# Swapping side chains in a minibinder for a bacterial acyl-CoA thioesterase

The target is a bacterial acyl-CoA thioesterase: MTELMLPNDANTLGNVLGGKVLHLVDIAAALAAHRHCRRQVVTASMDRVDFHHPVKIGQVMTLRASVNFVSRTSMEVGVKVLAENLMTGETRHTASAYATFVALDDLGHPTPVPPLEPVTDDDRRRMEEGQARRELRMAEIRRKKDRQSGSGRTESAR

The starting binder is: RRRLDDDDDDDDDSYYLMLAKARLRRELRSGDADDDDERARMERLLARLEDANREYRERRRRRRAR

Predicted structure:
């Protein structure tokens, strides 16, 4: 997905608004999720986005989205944001984002997503990291449930 | 007798659906939709998610009544 950054996309300093970048990230990620499962998807969350460099008016933004990890009915999509300086041809990795989508059937129920088959070592690494992120989220959910039921979280630092 | 459902996959789906509905409701209230077609699509999606949630609650109620 490739877009030219226009003056309406930026503040008075010529820096593209973070909200514009996040909007494009959501679109690119949703398309990748849709292509993987061939179902309607809904955005459940977007993890914190770390911006490495500002994007400027007149730069061309390229968004590369890839499904990193699948669960039963959900997907994590990673998006790499690149900005190209048209005068020099230099391209910089300006942001990375992770978004979670749920696949839906025609009635709006969660539906199973196709398995992800890693081809490269990078695919395997992305899958392992995505699975680790899911496990951390689930561990935090269980810890919050235990705290709500009055259980102690102070058993160990580990 | 009471049944505690500890299926992690069901909990993940319920949590993500809750977040998706909250996100859609916030966007519809703030008027962030770009145009009328996008607003209508968001409203239909939210309605589908709410309908699916009613079916989930009905299934859960039926299981508890046993």
């Amino acid at each position: 997905m490739t877009e030219l950054m226009l003056p309406n996309d930026a503040n008075t300093l010529g820096n593209v608004l973070g909200g514009k970048v996040l909007h494009l990230v959501d679109i690119a990620a949703a398309l990748a999720a849709h292509r993987h499962c061939r179902r309607q998807v809904v955005t459940a969350s977007m993890d914190r986005v770390d911006f490495h460099h500002p994007v400027k008016i007149g730069q061309v933004m390229t968004l590369r989205a890839s499904v990193n990890f699948v669960s039963r009915t959900s997907m994590e999509v990673g998006v790499k944001v690149l900005a190209e300086n048209l005068m020099t041809g230099e391209t910089r990795h300006t942001a990375s984002a992770y978004a979670t989508f749920v696949a839906l059937d025609d009635l709006g129920h969660p539906t199973p997503v196709p398995p992800l088959e890693p081809v490269t070592d990078d695919d395997r690494r992305r899958m392992e990291e995505g699975q680790a992120r899911r496990e951390l989220r689930m561990a935090e959910i269980r810890r919050k449930k235990d705290r709500q039921s009055g259980s102690g979280r102070t058993e160990s630092a580990r | 007798r009471r049944r505690l459902d500890d299926d992690d996959d069901d909990d993940d789906d319920s949590y993500y659906l809750m977040l998706a509905k909250a996100r859609l409701r916030r966007e519809l209230r703030s008027g962030d939709a770009d145009d009328d077609d996008e607003r209508a699509r968001m409203e239909r999606l939210l309605a589908r998610l709410e309908d699916a949630n009613r079916e989930y609650r009905e299934r859960r109620r039926r299981r508890r009544a046993r």

Every structure and outcome here is computed by prediction rather than measured.

## Along the binder's two helices

The starting design has no reliable placement on the target, so its Leu49, in helix 2, has no known partner. Does L49Y make it a less effective binder?

Yes, the prediction is weaker. The variant with the larger, aromatic tyrosine also lacks a dependable pose, so contacts cannot explain the drop. Leu49 stays.

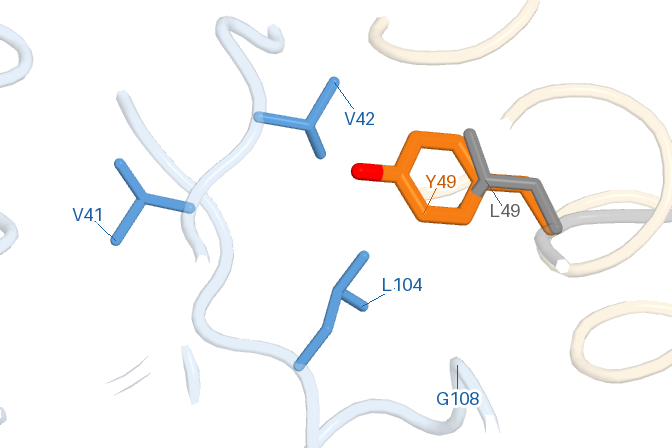
L49Y is shown near target Val42 and Leu104, with the old side chain gray, the new one orange and target residues blue. The close-ups each come from a single predicted structure, whose polar contacts are dashed; the discussion ignores those that don't recur across predictions.

The binder's Leu24, in helix 1, and Glu55, in helix 2, likewise have no known partners. Is L24F with E55I a favourable change?

No, it is predicted to be unfavourable. The placement remains uncertain, and neither swap can be blamed separately. Both are dropped.

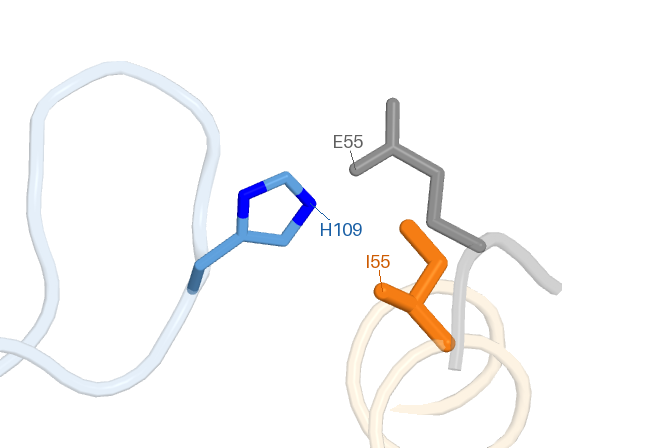
E55I is shown with target His109.

What about R48Y, which replaces a helix 2 arginine with no established contacts: good idea or bad?

Bad, as modelled binding falls. Trading the positive charge for a ring still leaves the binder without a clear position, and the cause is unknown. The starting design remains the best design so far.

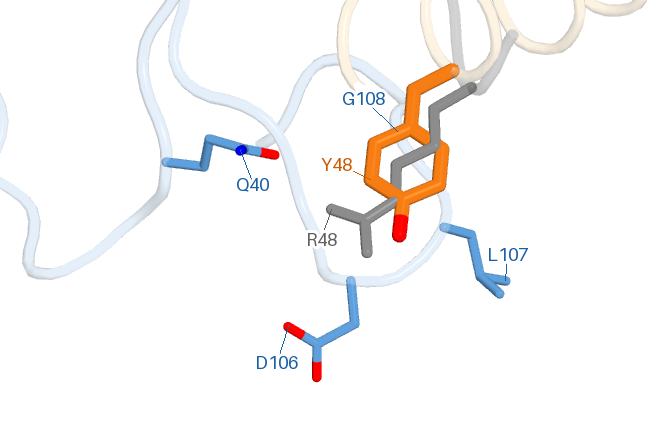
R48Y is shown with target Gln40, Asp106, Leu107 and Gly108.

## The acidic stretch of helix 1

D12E lengthens the binder's Asp12, whose contacts are also unknown, by one carbon. Is binding up, down or flat?

Up, in the prediction, and the binder now takes a definite pose. Glu12 hydrogen-bonds to target Ser71, lies against Arg134 and Met138, and forms a salt bridge with Arg134. The extra length probably brings the negative charge within reach of these partners. This variant becomes the best design so far.

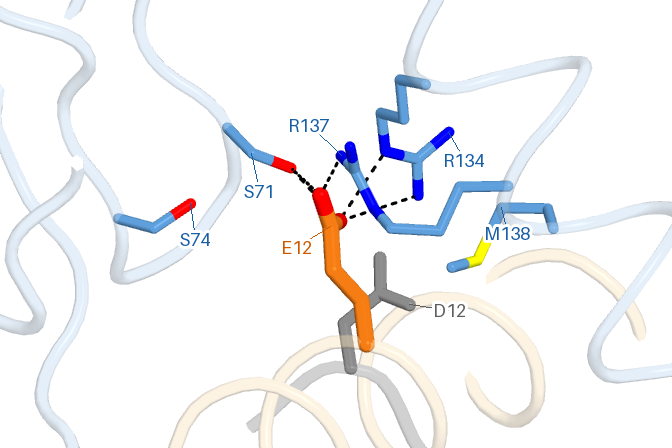
D12E is shown with target Ser71, Arg134, Arg137 and Met138.

The binder's Asp10 forms a salt bridge with Arg72, in a target loop. Does D10V make the binder less effective?

Yes, by the model's estimate. Val10 finds no lasting partner, and the bridge from binder Asp9 to target Arg134 also disappears. A few contacts appear elsewhere, including binder Asp13 against target Pro110, but they apparently cannot replace two charge pairs. Asp10 is kept.

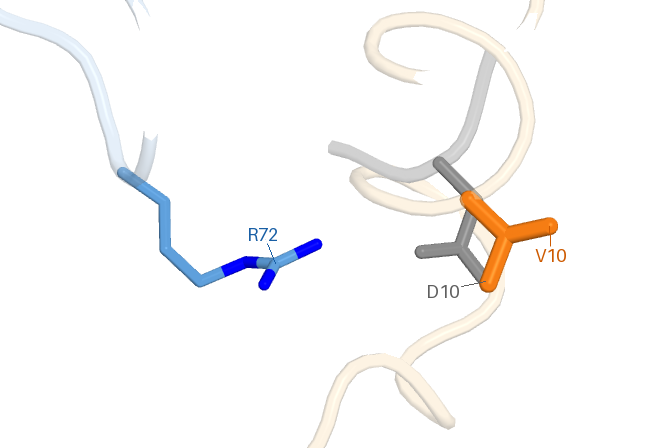
D10V is shown with target Arg72.

The binder's Glu12 touches target Ser71, Arg134 and Met138. Would E12Y be a favourable swap?

No, the computed effect is unfavourable. Tyr12 rests against target Phe69, Ser71, Ser74, Arg134 and Met138, but loses the salt bridge and hydrogen bond. Binder Asp13 gains hydrogen bonds, while Tyr16 slips off target Ser74 and Val102. The position seems to need both reach and negative charge: aspartate lacks one and tyrosine the other. Glu12 stays.

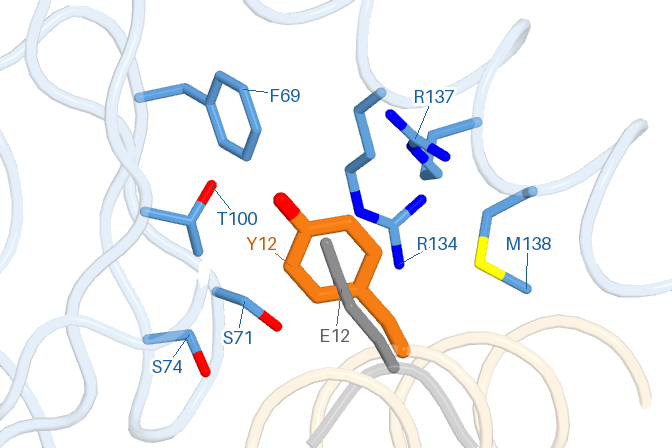
E12Y is shown with target Phe69, Ser71, Ser74, Arg134 and Met138.

The binder's Asp8 lies against target Met138 and pairs with Arg142. Is D8E a good idea or a bad one?

Neither, really, as predicted binding holds about steady. Glu8 keeps the Arg142 bridge but loses touch with Met138, suggesting that either acid can serve here. The swap is not adopted.

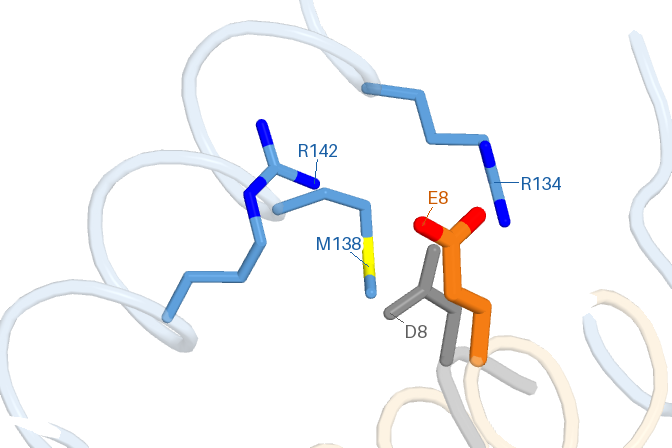
D8E is shown with target Met138 and Arg142.

## Helix 2 and the body of helix 1

The binder's Ala52, in helix 2, sits against His109 in a target loop. Does A52S send binding up, down or nowhere?

The prediction is essentially flat. Ser52 also sits against His109, and its hydroxyl gains no hydrogen bond to the target, which may be why little changes. The best design so far keeps alanine.

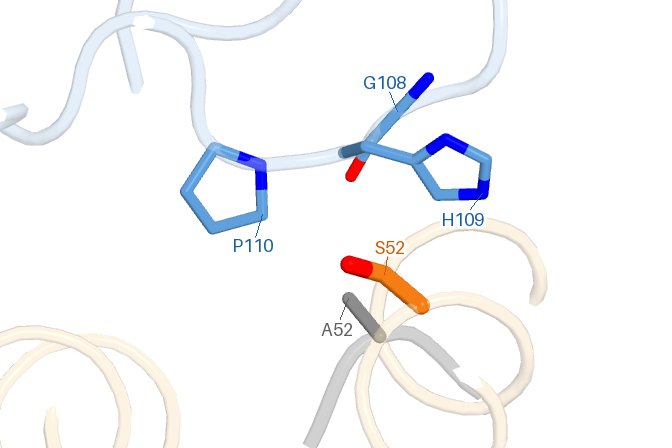
A52S is shown with target Gly108, His109 and Pro110.

In helix 1, Leu4 has no regular partner, Asp11 lies against target Ile141 and pairs with Lys145, and Arg23 touches target Thr43 and pairs with Asp26. Do L4G, D11N and R23F together make the binder less effective?

Yes, expected binding is weaker, and the pose becomes uncertain. Two charges that formed salt bridges are gone, and glycine tends to loosen helices. Any of these could contribute, and all three swaps are discarded.

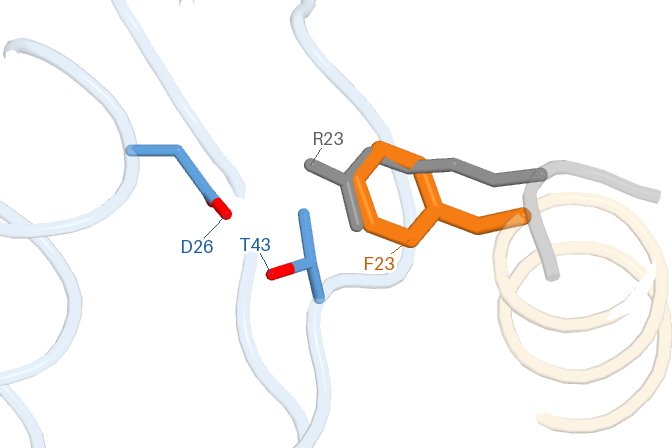
R23F is shown with target Asp26 and Thr43.

The binder's Glu55 hydrogen-bonds to target His109. Is E55Q favourable?

It is predicted to be about neutral. Gln55 makes the same hydrogen bond, so this contact seems not to need a charge. Binder Arg64 also moves away from the like-charged target Lys145, without evident benefit. Glu55 is retained.

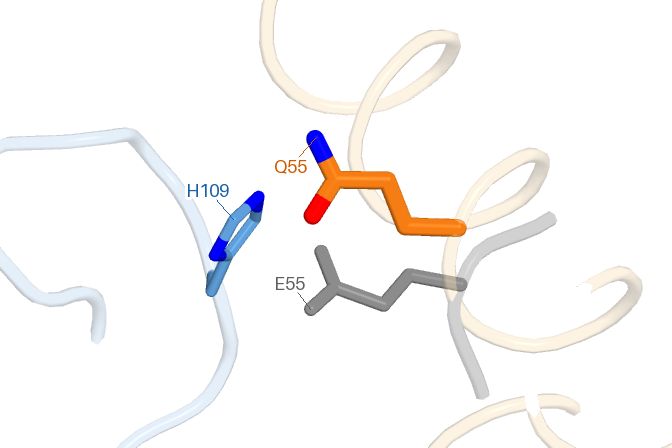
E55Q is shown with target His109.

The binder's Asp13 pairs with target Arg72 and hydrogen-bonds to Thr73, its Leu24 grazes Val42, and its Leu49 rests on Val42 and Leu104. Is combining D13M, L24H and L49K a good idea?

No, modelled binding drops sharply, and no trustworthy pose remains. Removing an acid from beside an arginine and putting a charge against a hydrophobic patch are both plausible causes, though neither is tested alone. None of the swaps is kept.

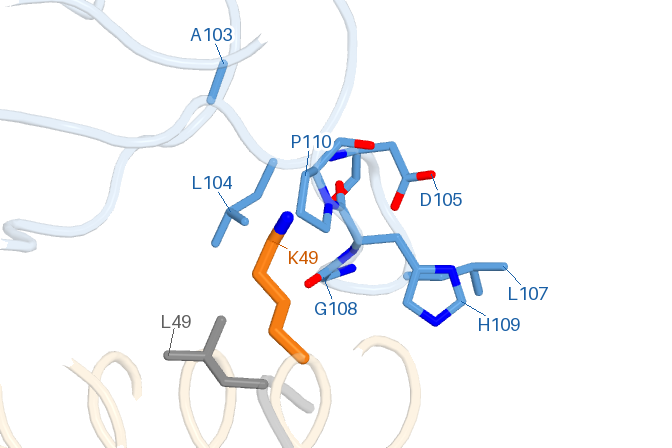
L49K is shown near target Leu104, with the variant laid onto the earlier design's pose.

The binder's Glu12 pairs with target Arg134, its Asp13 pairs with Arg72, and its Leu19 touches Ala44. Where does binding go with E12K, D13S and L19P?

Far down, according to the prediction, and the binder loses its defined placement. Lysine would face positive arginines, serine cannot form a salt bridge, and proline can break a helix. Their shares of the loss cannot be separated, and the variant is set aside.

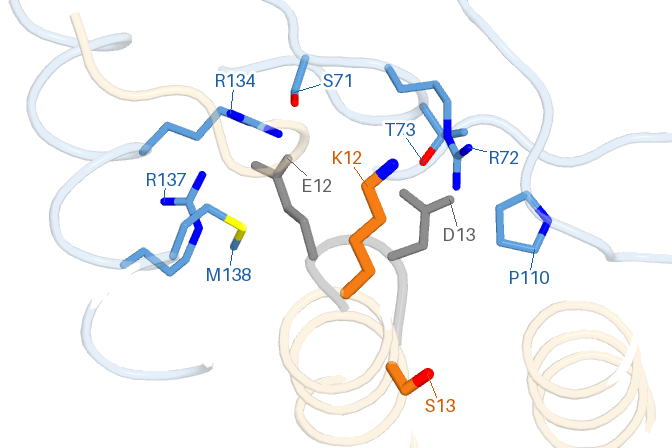
E12K and D13S are shown near target Ser71, Arg72, Thr73 and Arg134, with the variant laid onto the earlier design's pose.

## Against the target's loop and strands

The binder's Arg48 only brushes target Gln40 and the loop residues Asp106, Leu107 and Gly108. Does R48M make the binder less effective?

No, it is predicted to be more effective. Met48 settles against Leu107 and Gly108, while binder Ala52 gains contact with Gly108 and Asp13 with Pro110. A flexible, nonpolar chain probably fits this loop better than charged arginine or rigid tyrosine, although tyrosine was tried before the binder had a clear pose. This is now the best design so far.

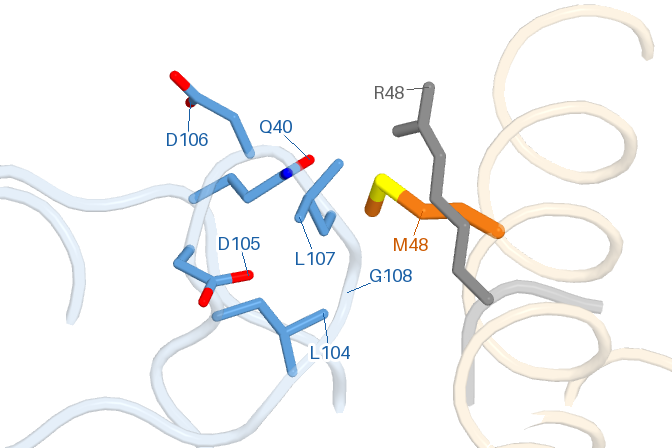
R48M is shown with target Gln40, Asp106, Leu107 and Gly108.

The binder's Leu19, in helix 1, lies on Ala44 in a target strand. Is L19I a favourable change?

No, the model finds it unfavourable. Ile19 still touches Ala44, but binder Asp10 loses its bridge to target Arg72, Glu12 loses one to Arg137, and Asp13 no longer nestles against Thr73. Isoleucine branches closer to the backbone and may nudge the helix enough to disturb these distant contacts. Leu19 stays.

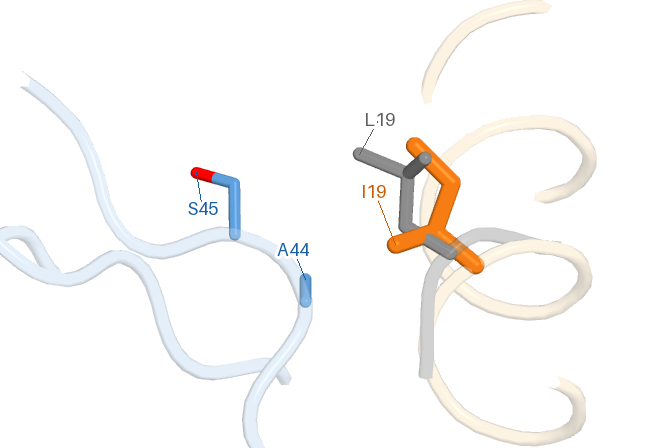
L19I is shown with target Ala44 and Ser45.

The binder's Asp8 touches target Met138 and pairs with Arg142. Its Tyr16 sits among target Ala44, Ser74, Thr100, Val102 and Arg137, hydrogen-bonding to the last. Is D8E with Y16F a good idea or a bad one?

Good, as predicted affinity rises. Phe16 keeps all five neighbours without the hydrogen bond, and Glu8 touches Met138 but shows no Arg142 bridge in this variant. D8E alone was neutral earlier, which hints that the site prefers a ring without a hydroxyl, but Y16F is never tested alone. Both swaps are carried forward.

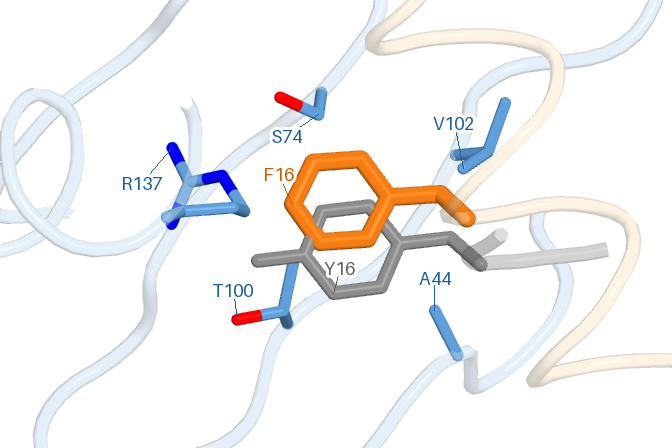
Y16F is shown with target Ala44, Ser74, Thr100, Val102 and Arg137.

The binder's Ala52 lies against target Gly108 and His109, while its Leu4 and Asn53 make no consistent contact. Is binding up, down or flat after L4Y, A52S and N53L?

Up, by the computed comparison. Ser52 hydrogen-bonds to the backbone of Gly108, and binder Tyr56 comes to rest on Pro110, although binder Arg59 approaches the like-charged target Arg72. Tyr4 and Leu53 have no lasting target contact. The new hydrogen bond may help, but A52S alone was neutral in an earlier design, so no single swap earns the credit. All three are kept.

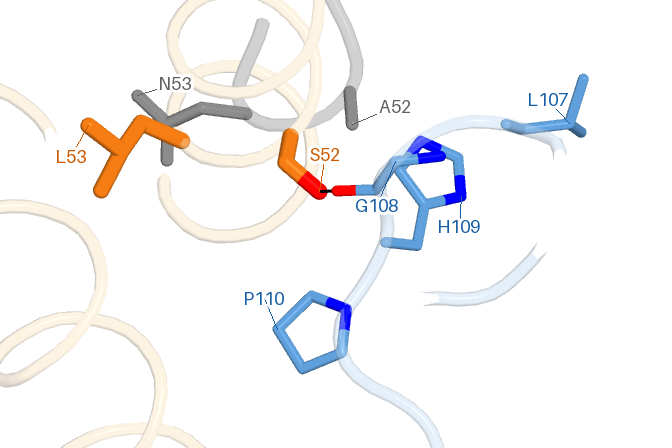
A52S and N53L are shown with target Leu107, Gly108, His109 and Pro110.

## The whole interface

That last variant is the best overall. It carries L4Y, D8E, D12E, Y16F, R48M, A52S and N53L, has a confidently modelled interface, and is predicted to bind far better than the start.

Its sequence is: RRRYDDDEDDDEDSYFLMLAKARLRRELRSGDADDDDERARMERLLAMLEDSLREYRERRRRRRAR

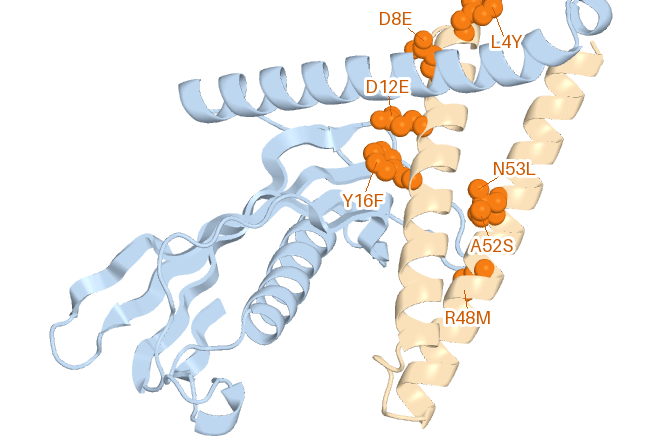
The final complex is shown with the target pale blue, the binder pale orange and side chains that differ from the start as orange spheres.

What does this target want from a binder? The predictions favour acids at binder positions 8 to 13, facing target Arg72, Arg134, Arg137, Arg142 and Lys145. Position 12 does best with glutamate and position 10 prefers aspartate to valine, while either acid serves at position 8.

They also favour nonpolar side chains over the target's strands: an aromatic ring at binder position 16, leucine at 19 against Ala44, and leucine at 49 against Val42 and Leu104. Along the target loop from Leu107 to Pro110, methionine suits binder position 48, and a small residue fits at 52, where serine can reach the backbone.

The predictions argue against removing the acids at positions 10 and 12, or putting isoleucine at 19. On less direct evidence from combined swaps, they also discourage losing the acids at 11 and 13, placing lysine at 12 or 49, and putting proline inside helix 1.